Biochemist: The target is a helix-turn-helix domain protein from Thiocapsa.

Target sequence: MNRELSRSEQIGQRLTSTRIRNGWSIEELALHTNGTISKSRISNFEAGLRRPDIEIAEILATTFGDVSAAWLLKLEKSPDSSAQRPKDEPTKIAGQGSVRGFL

Starting nanobody: EVQLQASGGGLVQAGGSLRLSCAASRSLSSGTPMGWYRQAPGKQRELVASIKSADNIVYPDSVKGRFAISRDNAENTVYLQMNSLKPEDTAVYYCNTVDSSFKKFWGQGTQVTVSS

Predicted complex (target, then binder):
Amino acid sequence: MNRELSRSEQIGQRLTSTRIRNGWSIEELALHTNGTISKSRISNFEAGLRRPDIEIAEILATTFGDVSAAWLLKLEKSPDSSAQRPKDEPTKIAGQGSVRGFL
Amino acid sequence: EVQLQASGGGLVQAGGSLRLSCAASRSLSSGTPMGWYRQAPGKQRELVASIKSADNIVYPDSVKGRFAISRDNAENTVYLQMNSLKPEDTAVYYCNTVDSSFKKFWGQGTQVTVSS
């Protein structure tokens, strides 16, 4: 069962982890997008059944406020699109200057 | 790690107002989401207000226009202003946030009873 995850599944995992960091249910995330992305669509993106397009990824990134659309789409290794710690270095969860408190 | 104390509940007549407070035991970053939920007997806990930032506040349709969430970062407190209260708003109200381990933390609830 644990085969290599597809790109869509990897994107879904990033979406799920970011939503959980905010303490939101899927319905609450949909509300925070002002309903532009329905609960069922978010569920499909998190399951890897559908892939967010660029516009959807931008809406999600704006809604979260602390990750980039490029990171959500697996185009970057670091969730912070500013020039903090995403270079080619391995990213640590705790203590890095790219995030304070939660990332 | 973070403790939340909800207060301000009570008995109020329909059409009345209450202001709930939820004080955090320590400073939270301005981007830490906080929310108010309610649970009536025999019902699931439901969201009534969520705030991520001053620009990112949401309400379900059942309370939109009547309830307002706000945040005072200097006092580590989130508020819920409840206006035009109806008997169906009767519930125990809870606040929550997430800790540094991304686990939800819930305050103790405060009872709101709206009489007709």

Structural biologist: All structures and binding outcomes here are computed predictions, not measurements.

Biochemist: Numbering each chain sequentially, what does the nanobody mutant p.Ser50Thr + p.Phe102Met do?

Structural biologist: Ser50 in CDR2 hydrogen-bonds to target His32, and Phe102 in CDR3 rests against target Arg21. Predicted affinity is lower. No reliable binding geometry emerges, so neither replacement can be singled out.

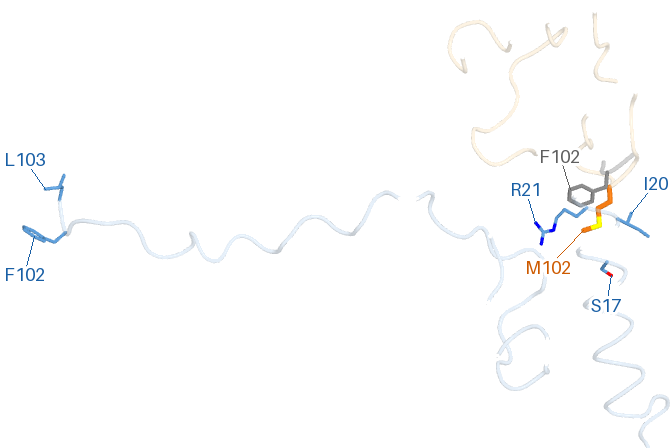
The p.Phe102Met site, with the old side chain gray, the new one orange, and target residues including Ile20 and Arg21 blue. Only one of the repeated predictions is pictured each time, with dashes for its possible hydrogen bonds; the description keeps to bonds found in a majority of the models.

Biochemist: And p.Pro33Tyr + p.Ser50Gly + p.Asn56Tyr + p.Val58Ala?

Structural biologist: Pro33 in CDR1 touches target Asn22. The other three, in CDR2, meet target His32, and Asn56 also hydrogen-bonds to the target's Thr63 backbone. The set is predicted to weaken binding. Its placement is uncertain, perhaps because two hydrogen-bonding side chains go at once.

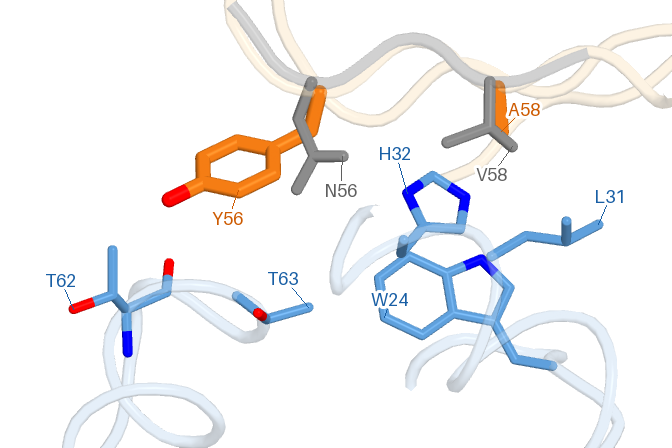
Replacements p.Asn56Tyr + p.Val58Ala with target Leu31, His32 and Thr63.

Biochemist: What about p.Ser50Thr + p.Asp99Leu + p.Phe102Asp + p.Lys104His?

Structural biologist: Besides the partners of target His32 and Arg21, this changes CDR3's Lys104, which hydrogen-bonds to the target's Gly23 backbone, and Asp99, which has no lasting contact. It is predicted to be damaging, with no dependable structure to show why.

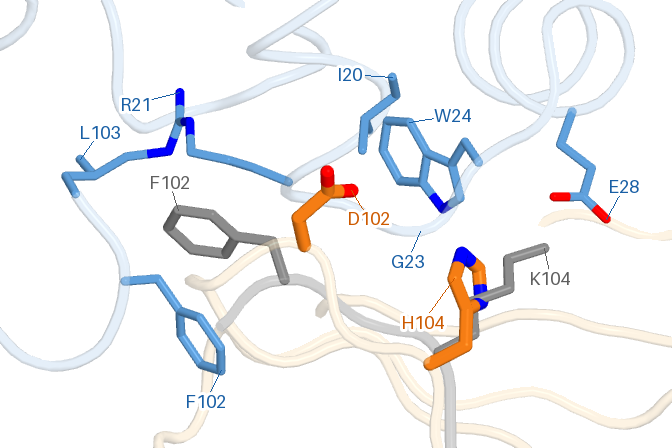
Replacements p.Phe102Asp + p.Lys104His with target Arg21 and Gly23.

Biochemist: How does p.Ser29Leu + p.Pro33Thr + p.Ser50Thr + p.Val58Ile fare?

Structural biologist: Ser29 in CDR1 has no regular partner, Pro33 meets target Asn22, and Ser50 and Val58 meet target His32. Predicted affinity drops. The pose is unresolved, so crowding around that histidine is only a guess.

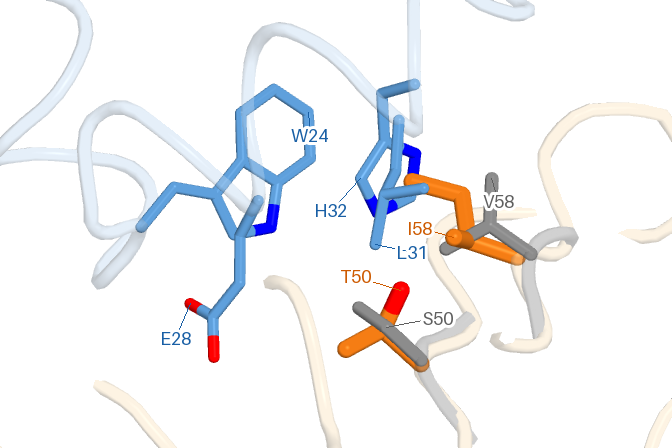
Replacements p.Ser50Thr + p.Val58Ile with target Trp24, Leu31 and His32.

Biochemist: And p.Lys52Arg + p.Asp99Tyr?

Structural biologist: Lys52 in CDR2 lies against target Trp24 and hydrogen-bonds to the target's Asn22 and Phe64 backbone; Asp99 holds nothing steadily. The pair is predicted to weaken binding and has no clear pose. Arginine's broader tip may fit poorly despite keeping the charge, though the tyrosine could be responsible.

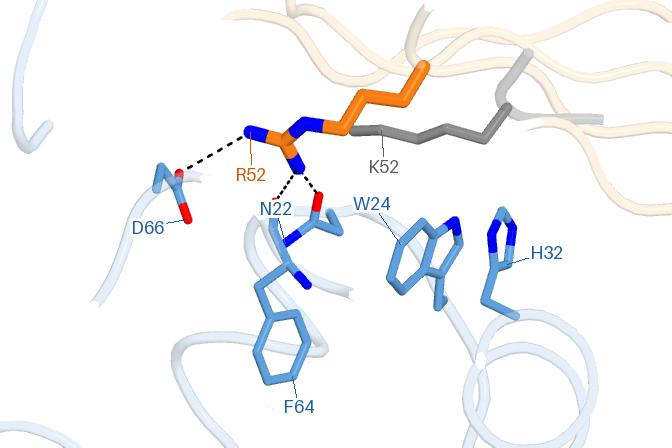
Replacement p.Lys52Arg with target Asn22, Trp24 and Phe64.

Biochemist: What of p.Val98Leu + p.Lys104Asn?

Structural biologist: Val98 in CDR3 grazes target Arg21, Asn22 and Gly23, while Lys104 bonds to that glycine's backbone. Predicted affinity is lower, and the docking is uncertain. Asparagine may be too short to keep the bond.

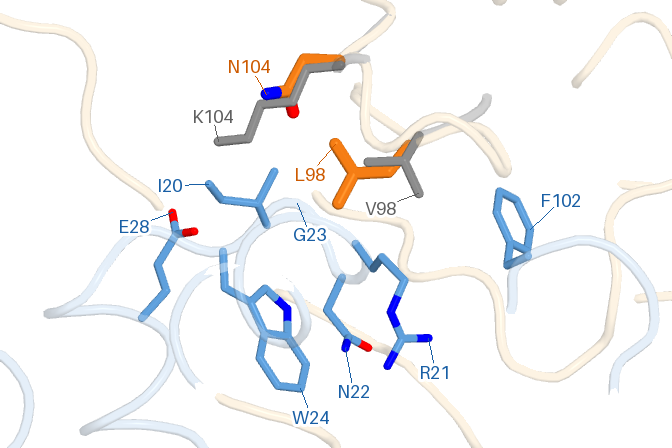
Replacements p.Val98Leu + p.Lys104Asn with target Arg21, Asn22 and Gly23.

Biochemist: And p.Ser29Tyr?

Structural biologist: Ser29 makes no consistent contact. Tyrosine is predicted to be tolerated, although this mutant cannot be placed with confidence. The starting nanobody remains the parent sequence.

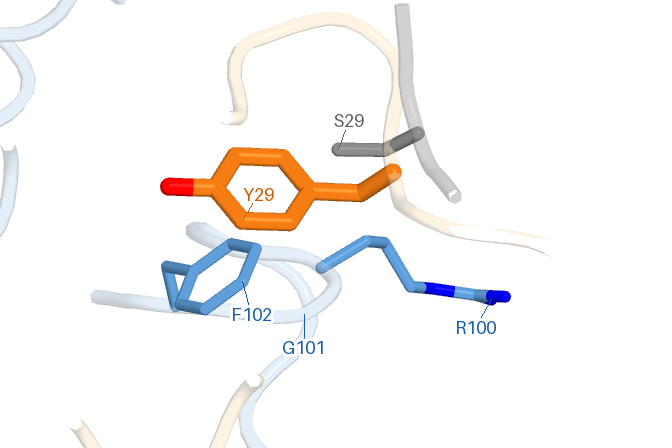
Replacement p.Ser29Tyr with target Arg100, Gly101 and Phe102.

Biochemist: What about p.Ser29Met + p.Ser50Asn + p.Asn56Ser + p.Ser100Thr?

Structural biologist: Ser50 and Asn56 bond to target His32, and Asn56 also to target Thr63; Ser29 and CDR3's Ser100 lack stable partners. Predicted affinity is about unchanged, so the parent sequence stays. In a shifted pose, Asn50 hydrogen-bonds to target Trp24 and His32, while Ser56 keeps only the histidine bond. Gain and loss may cancel.

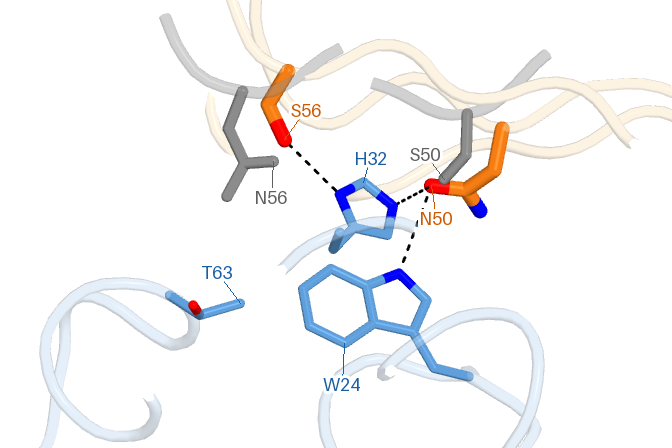
Replacements p.Ser50Asn + p.Asn56Ser with target Trp24, His32 and Thr63.

Biochemist: And p.Val58Ala?

Structural biologist: Val58 leans on His32, in a target helix. Predicted affinity is far higher, and this becomes the parent sequence. Ala58 touches both target Leu31 and His32, and the nanobody's Pro33 now reaches target Trp24. The smaller side chain probably lets the surfaces settle closer. The second mutant also carried it, so the accompanying replacements there apparently masked the benefit.

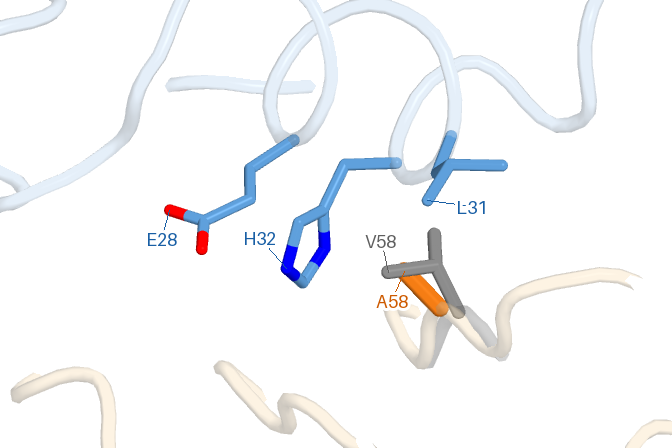
Replacement p.Val58Ala with target Glu28, Leu31 and His32.

Biochemist: How does p.Ser27Asn + p.Leu28Phe + p.Lys52Ile + p.Ala58Phe compare?

Structural biologist: Ser27 and Leu28 in CDR1 have no lasting contacts. Lys52 engages target Asn22, Trp24 and Phe64, and Ala58 meets target Leu31 and His32. This is predicted to be severely damaging, leaving no credible pose. Losing the lysine's amino group and adding bulk at 58 are both plausible causes.

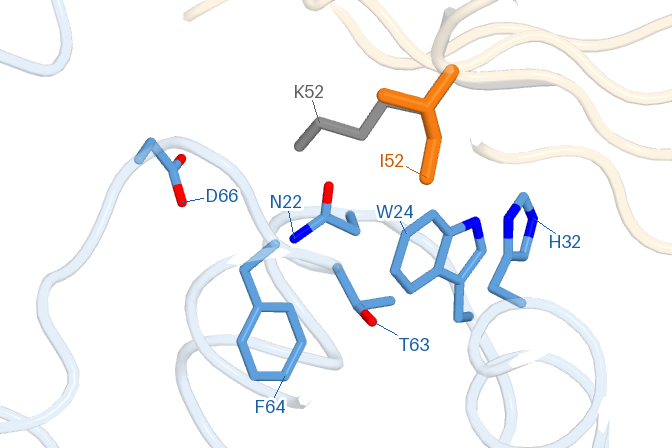
Replacement p.Lys52Ile with target Asn22, Trp24 and Phe64.

Biochemist: And p.Ser30Ile + p.Pro33Gln + p.Ser50Phe + p.Lys52Thr?

Structural biologist: Ser30 in CDR1 has no steady partner, but the others together contact target Asn22, Trp24, His32 and Phe64. Predicted affinity is much lower, without a trustworthy pose. Phenylalanine cannot supply serine's hydrogen bond, and threonine lacks lysine's reach; either may matter.

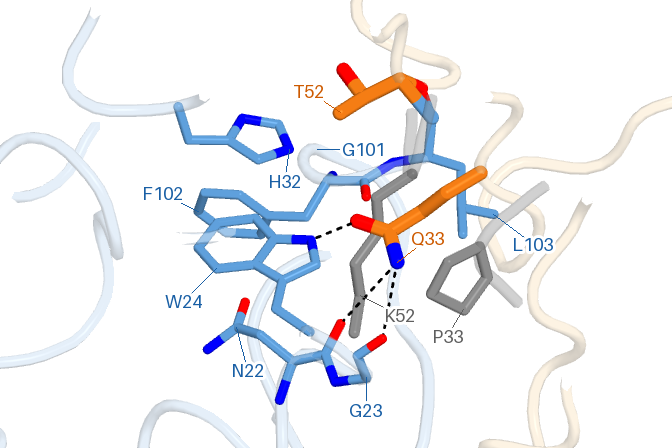
Replacements p.Pro33Gln + p.Lys52Thr with target Asn22 and Trp24.

Biochemist: What does p.Leu28Ile do?

Structural biologist: Leu28 does not steadily engage the target. The replacement is predicted to be tolerated and is not carried forward. Isoleucine finds no partner either, which probably explains the indifference.

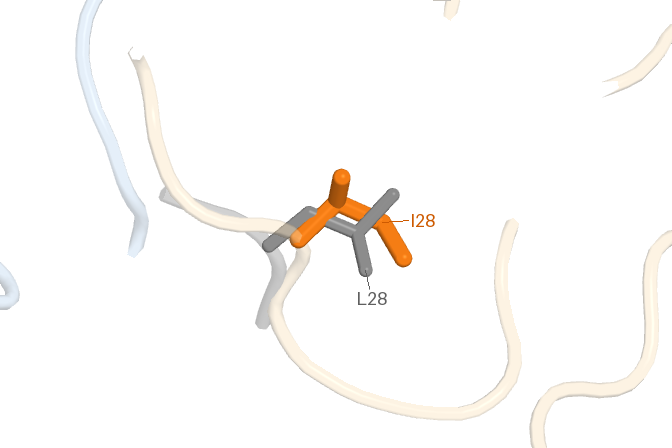
Replacement p.Leu28Ile, with no target residue near enough to draw.

Biochemist: And p.Asn56Ser + p.Phe102Ser?

Structural biologist: Asn56 bonds to target His32 and Thr63, and the nanobody's Phe102 rests on target Arg21. The pair is predicted to strengthen binding and joins the parent sequence. The pose shifts: Ser56 keeps both bonds, adds a backbone hydrogen bond to that histidine and nestles against the threonine. Ser102 only brushes target Ile20 and Arg21. Lys52 gains packing against target Asn22 and Phe64, plus a salt bridge to target Asp66. Smaller side chains may permit this reseating, though neither replacement is tested alone.

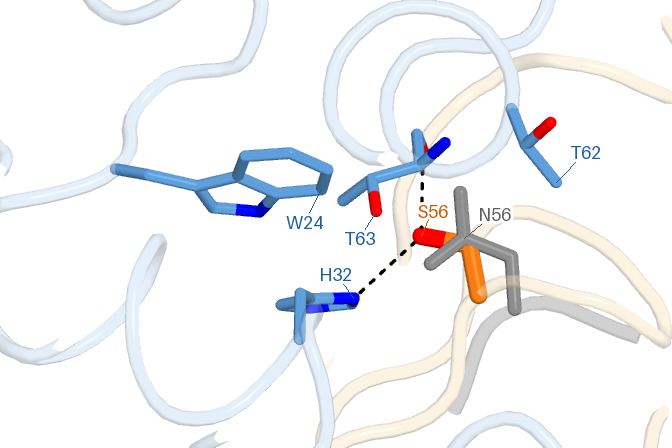
Replacement p.Asn56Ser with target His32, Thr62 and Thr63.

Biochemist: What about p.Gly31Val + p.Ser50Phe + p.Ala54Asp + p.Asp55Leu?

Structural biologist: Gly31 in CDR1 has no stable contact. In CDR2, Ser50 bonds to target His32, Ala54 skims target Ile93 and Arg100, and Asp55 touches target Thr62. The mutant is predicted to weaken binding greatly and has no settled pose. A bulky, nonpolar ring at 50 is again a suspect.

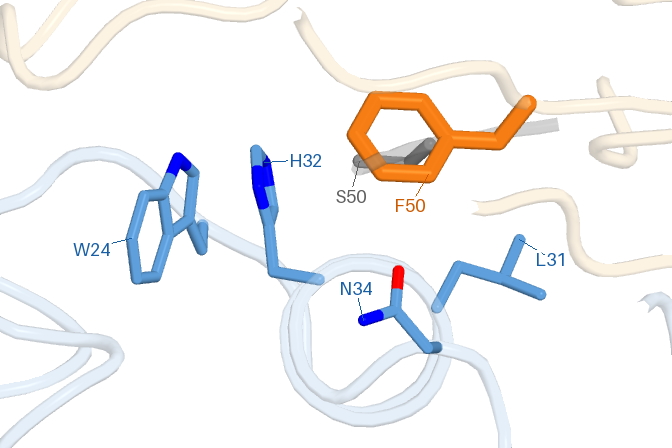
Replacement p.Ser50Phe with target Trp24, Leu31 and His32.

Biochemist: And p.Ser29Gly + p.Ser50Asp + p.Ser53Thr + p.Asp55Leu?

Structural biologist: Ser50 and Asp55 meet target His32 and Thr62 respectively, Ser53 in CDR2 grazes target Glu89 and Ile93, and Ser29 lacks a partner. The set is predicted to be advantageous and becomes the parent sequence. Asp50 hydrogen-bonds to both target Trp24 and His32, Leu55 lies against target Thr62, and Gly29 and Thr53 make no lasting contact. Elsewhere, Ser102 settles against target Ile20, while framework Tyr37 loses its packing against target Glu28. A carboxylate can accept bonds from both rings' NH groups, which may explain the gain, but its effect is not isolated.

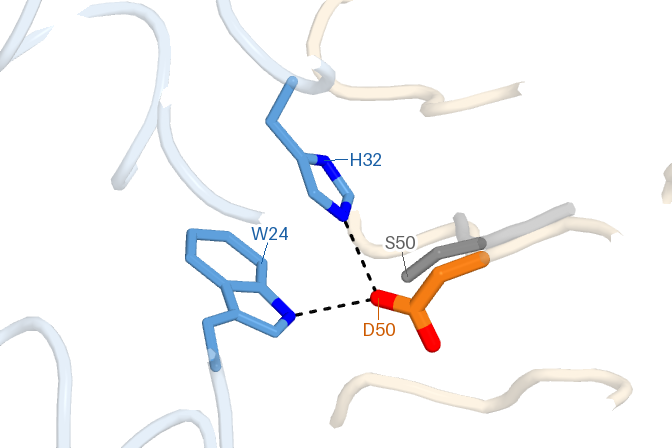
Replacement p.Ser50Asp with target Trp24 and His32.

Biochemist: How about p.Asp50Leu + p.Leu55Asn + p.Ala58Glu + p.Val98Ile?

Structural biologist: Asp50 bridges those two rings, Leu55 touches target Thr62, Ala58 meets target Leu31 and His32, and Val98 rests on target Asn22. Predicted affinity falls sharply. With no reliable pose, I can only infer that leucine forfeits the bridge and glutamate crowds the helix.

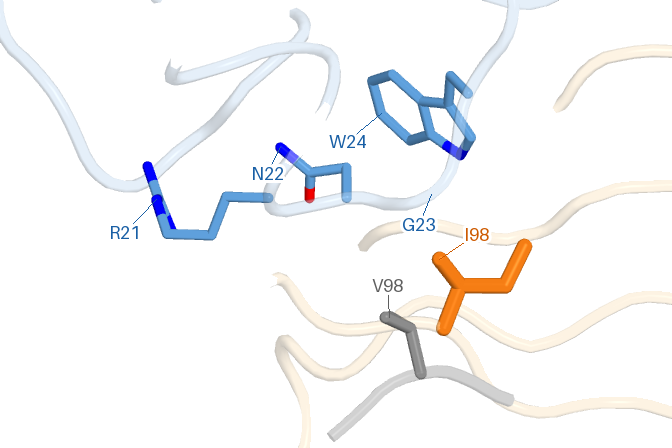
Replacement p.Val98Ile with target Arg21, Asn22 and Gly23.

Biochemist: And p.Lys52Leu + p.Ala58Ile?

Structural biologist: Lys52 engages target Asn22, Trp24, Phe64 and Asp66, despite the like charge of target Arg21 nearby; Ala58 sits against target Leu31 and His32. The pair is predicted to be highly damaging, and its placement is unclear. Leucine cannot make lysine's polar contacts, and isoleucine restores bulk at 58, so both may contribute.

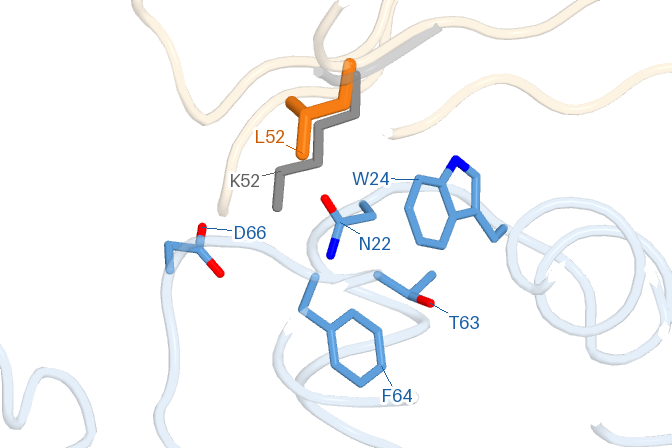
Replacement p.Lys52Leu with target Asn22, Trp24, Phe64 and Asp66.

Biochemist: What does p.Pro33Met do?

Structural biologist: Pro33 fits against target Asn22 and Trp24. Predicted affinity is far lower. Met33 keeps only the tryptophan contact, while the nanobody's Ser102 trades target Ile20 for packing and a backbone hydrogen bond at target Arg21. Proline's compact ring probably both suits this spot and holds CDR1 in shape.

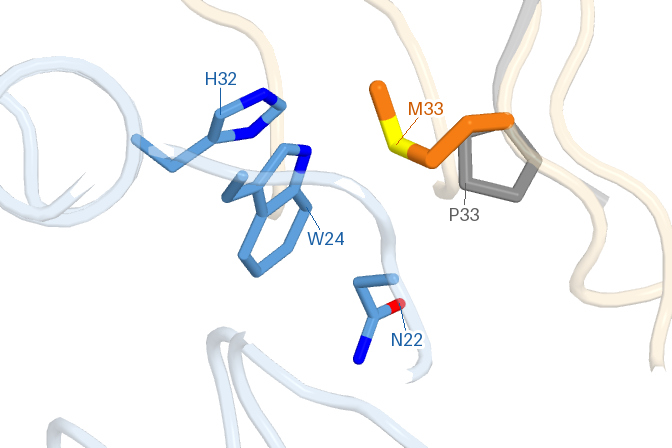
Replacement p.Pro33Met with target Asn22, Trp24 and His32.

Biochemist: Which design comes out best overall?

Structural biologist: The one carrying p.Ser29Gly + p.Ser50Asp + p.Ser53Thr + p.Asp55Leu + p.Asn56Ser + p.Val58Ala + p.Phe102Ser. Its predicted affinity is far higher than the starting nanobody's, and its interface is modelled confidently.

Final sequence: EVQLQASGGGLVQAGGSLRLSCAASRSLGSGTPMGWYRQAPGKQRELVADIKTALSIAYPDSVKGRFAISRDNAENTVYLQMNSLKPEDTAVYYCNTVDSSSKKFWGQGTQVTVSS

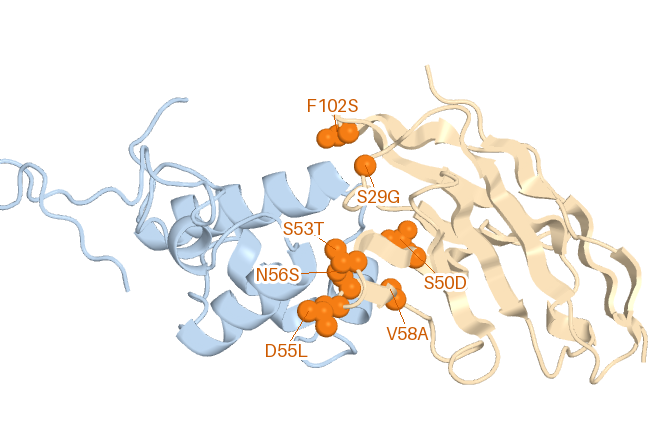
The final complex, with the target pale blue, the nanobody pale orange, and side chains that differ from the start as orange spheres.

Biochemist: What does this target want from a binder?

Structural biologist: The predictions favor a compact CDR2 around target His32: alanine at 58, serine at 56, and a short hydrogen-bond acceptor such as aspartate at 50, which also reaches target Trp24. They favor keeping Lys52 for target Asn22, Phe64 and Asp66, and Pro33 against target Asn22 and Trp24. In support, the nanobody's Tyr37 and Lys104 hydrogen-bond to target Glu28 and Gly23, while its Leu55, Val98 and Ser102 add packing.

They disfavor larger side chains at 58, bulky nonpolar ones at 50, and replacing Lys52 or Pro33, whereas the single replacements at 28 and 29 make little difference. The evidence is cleanest for Ala58 and Pro33, since the other preferences rest on combined replacements.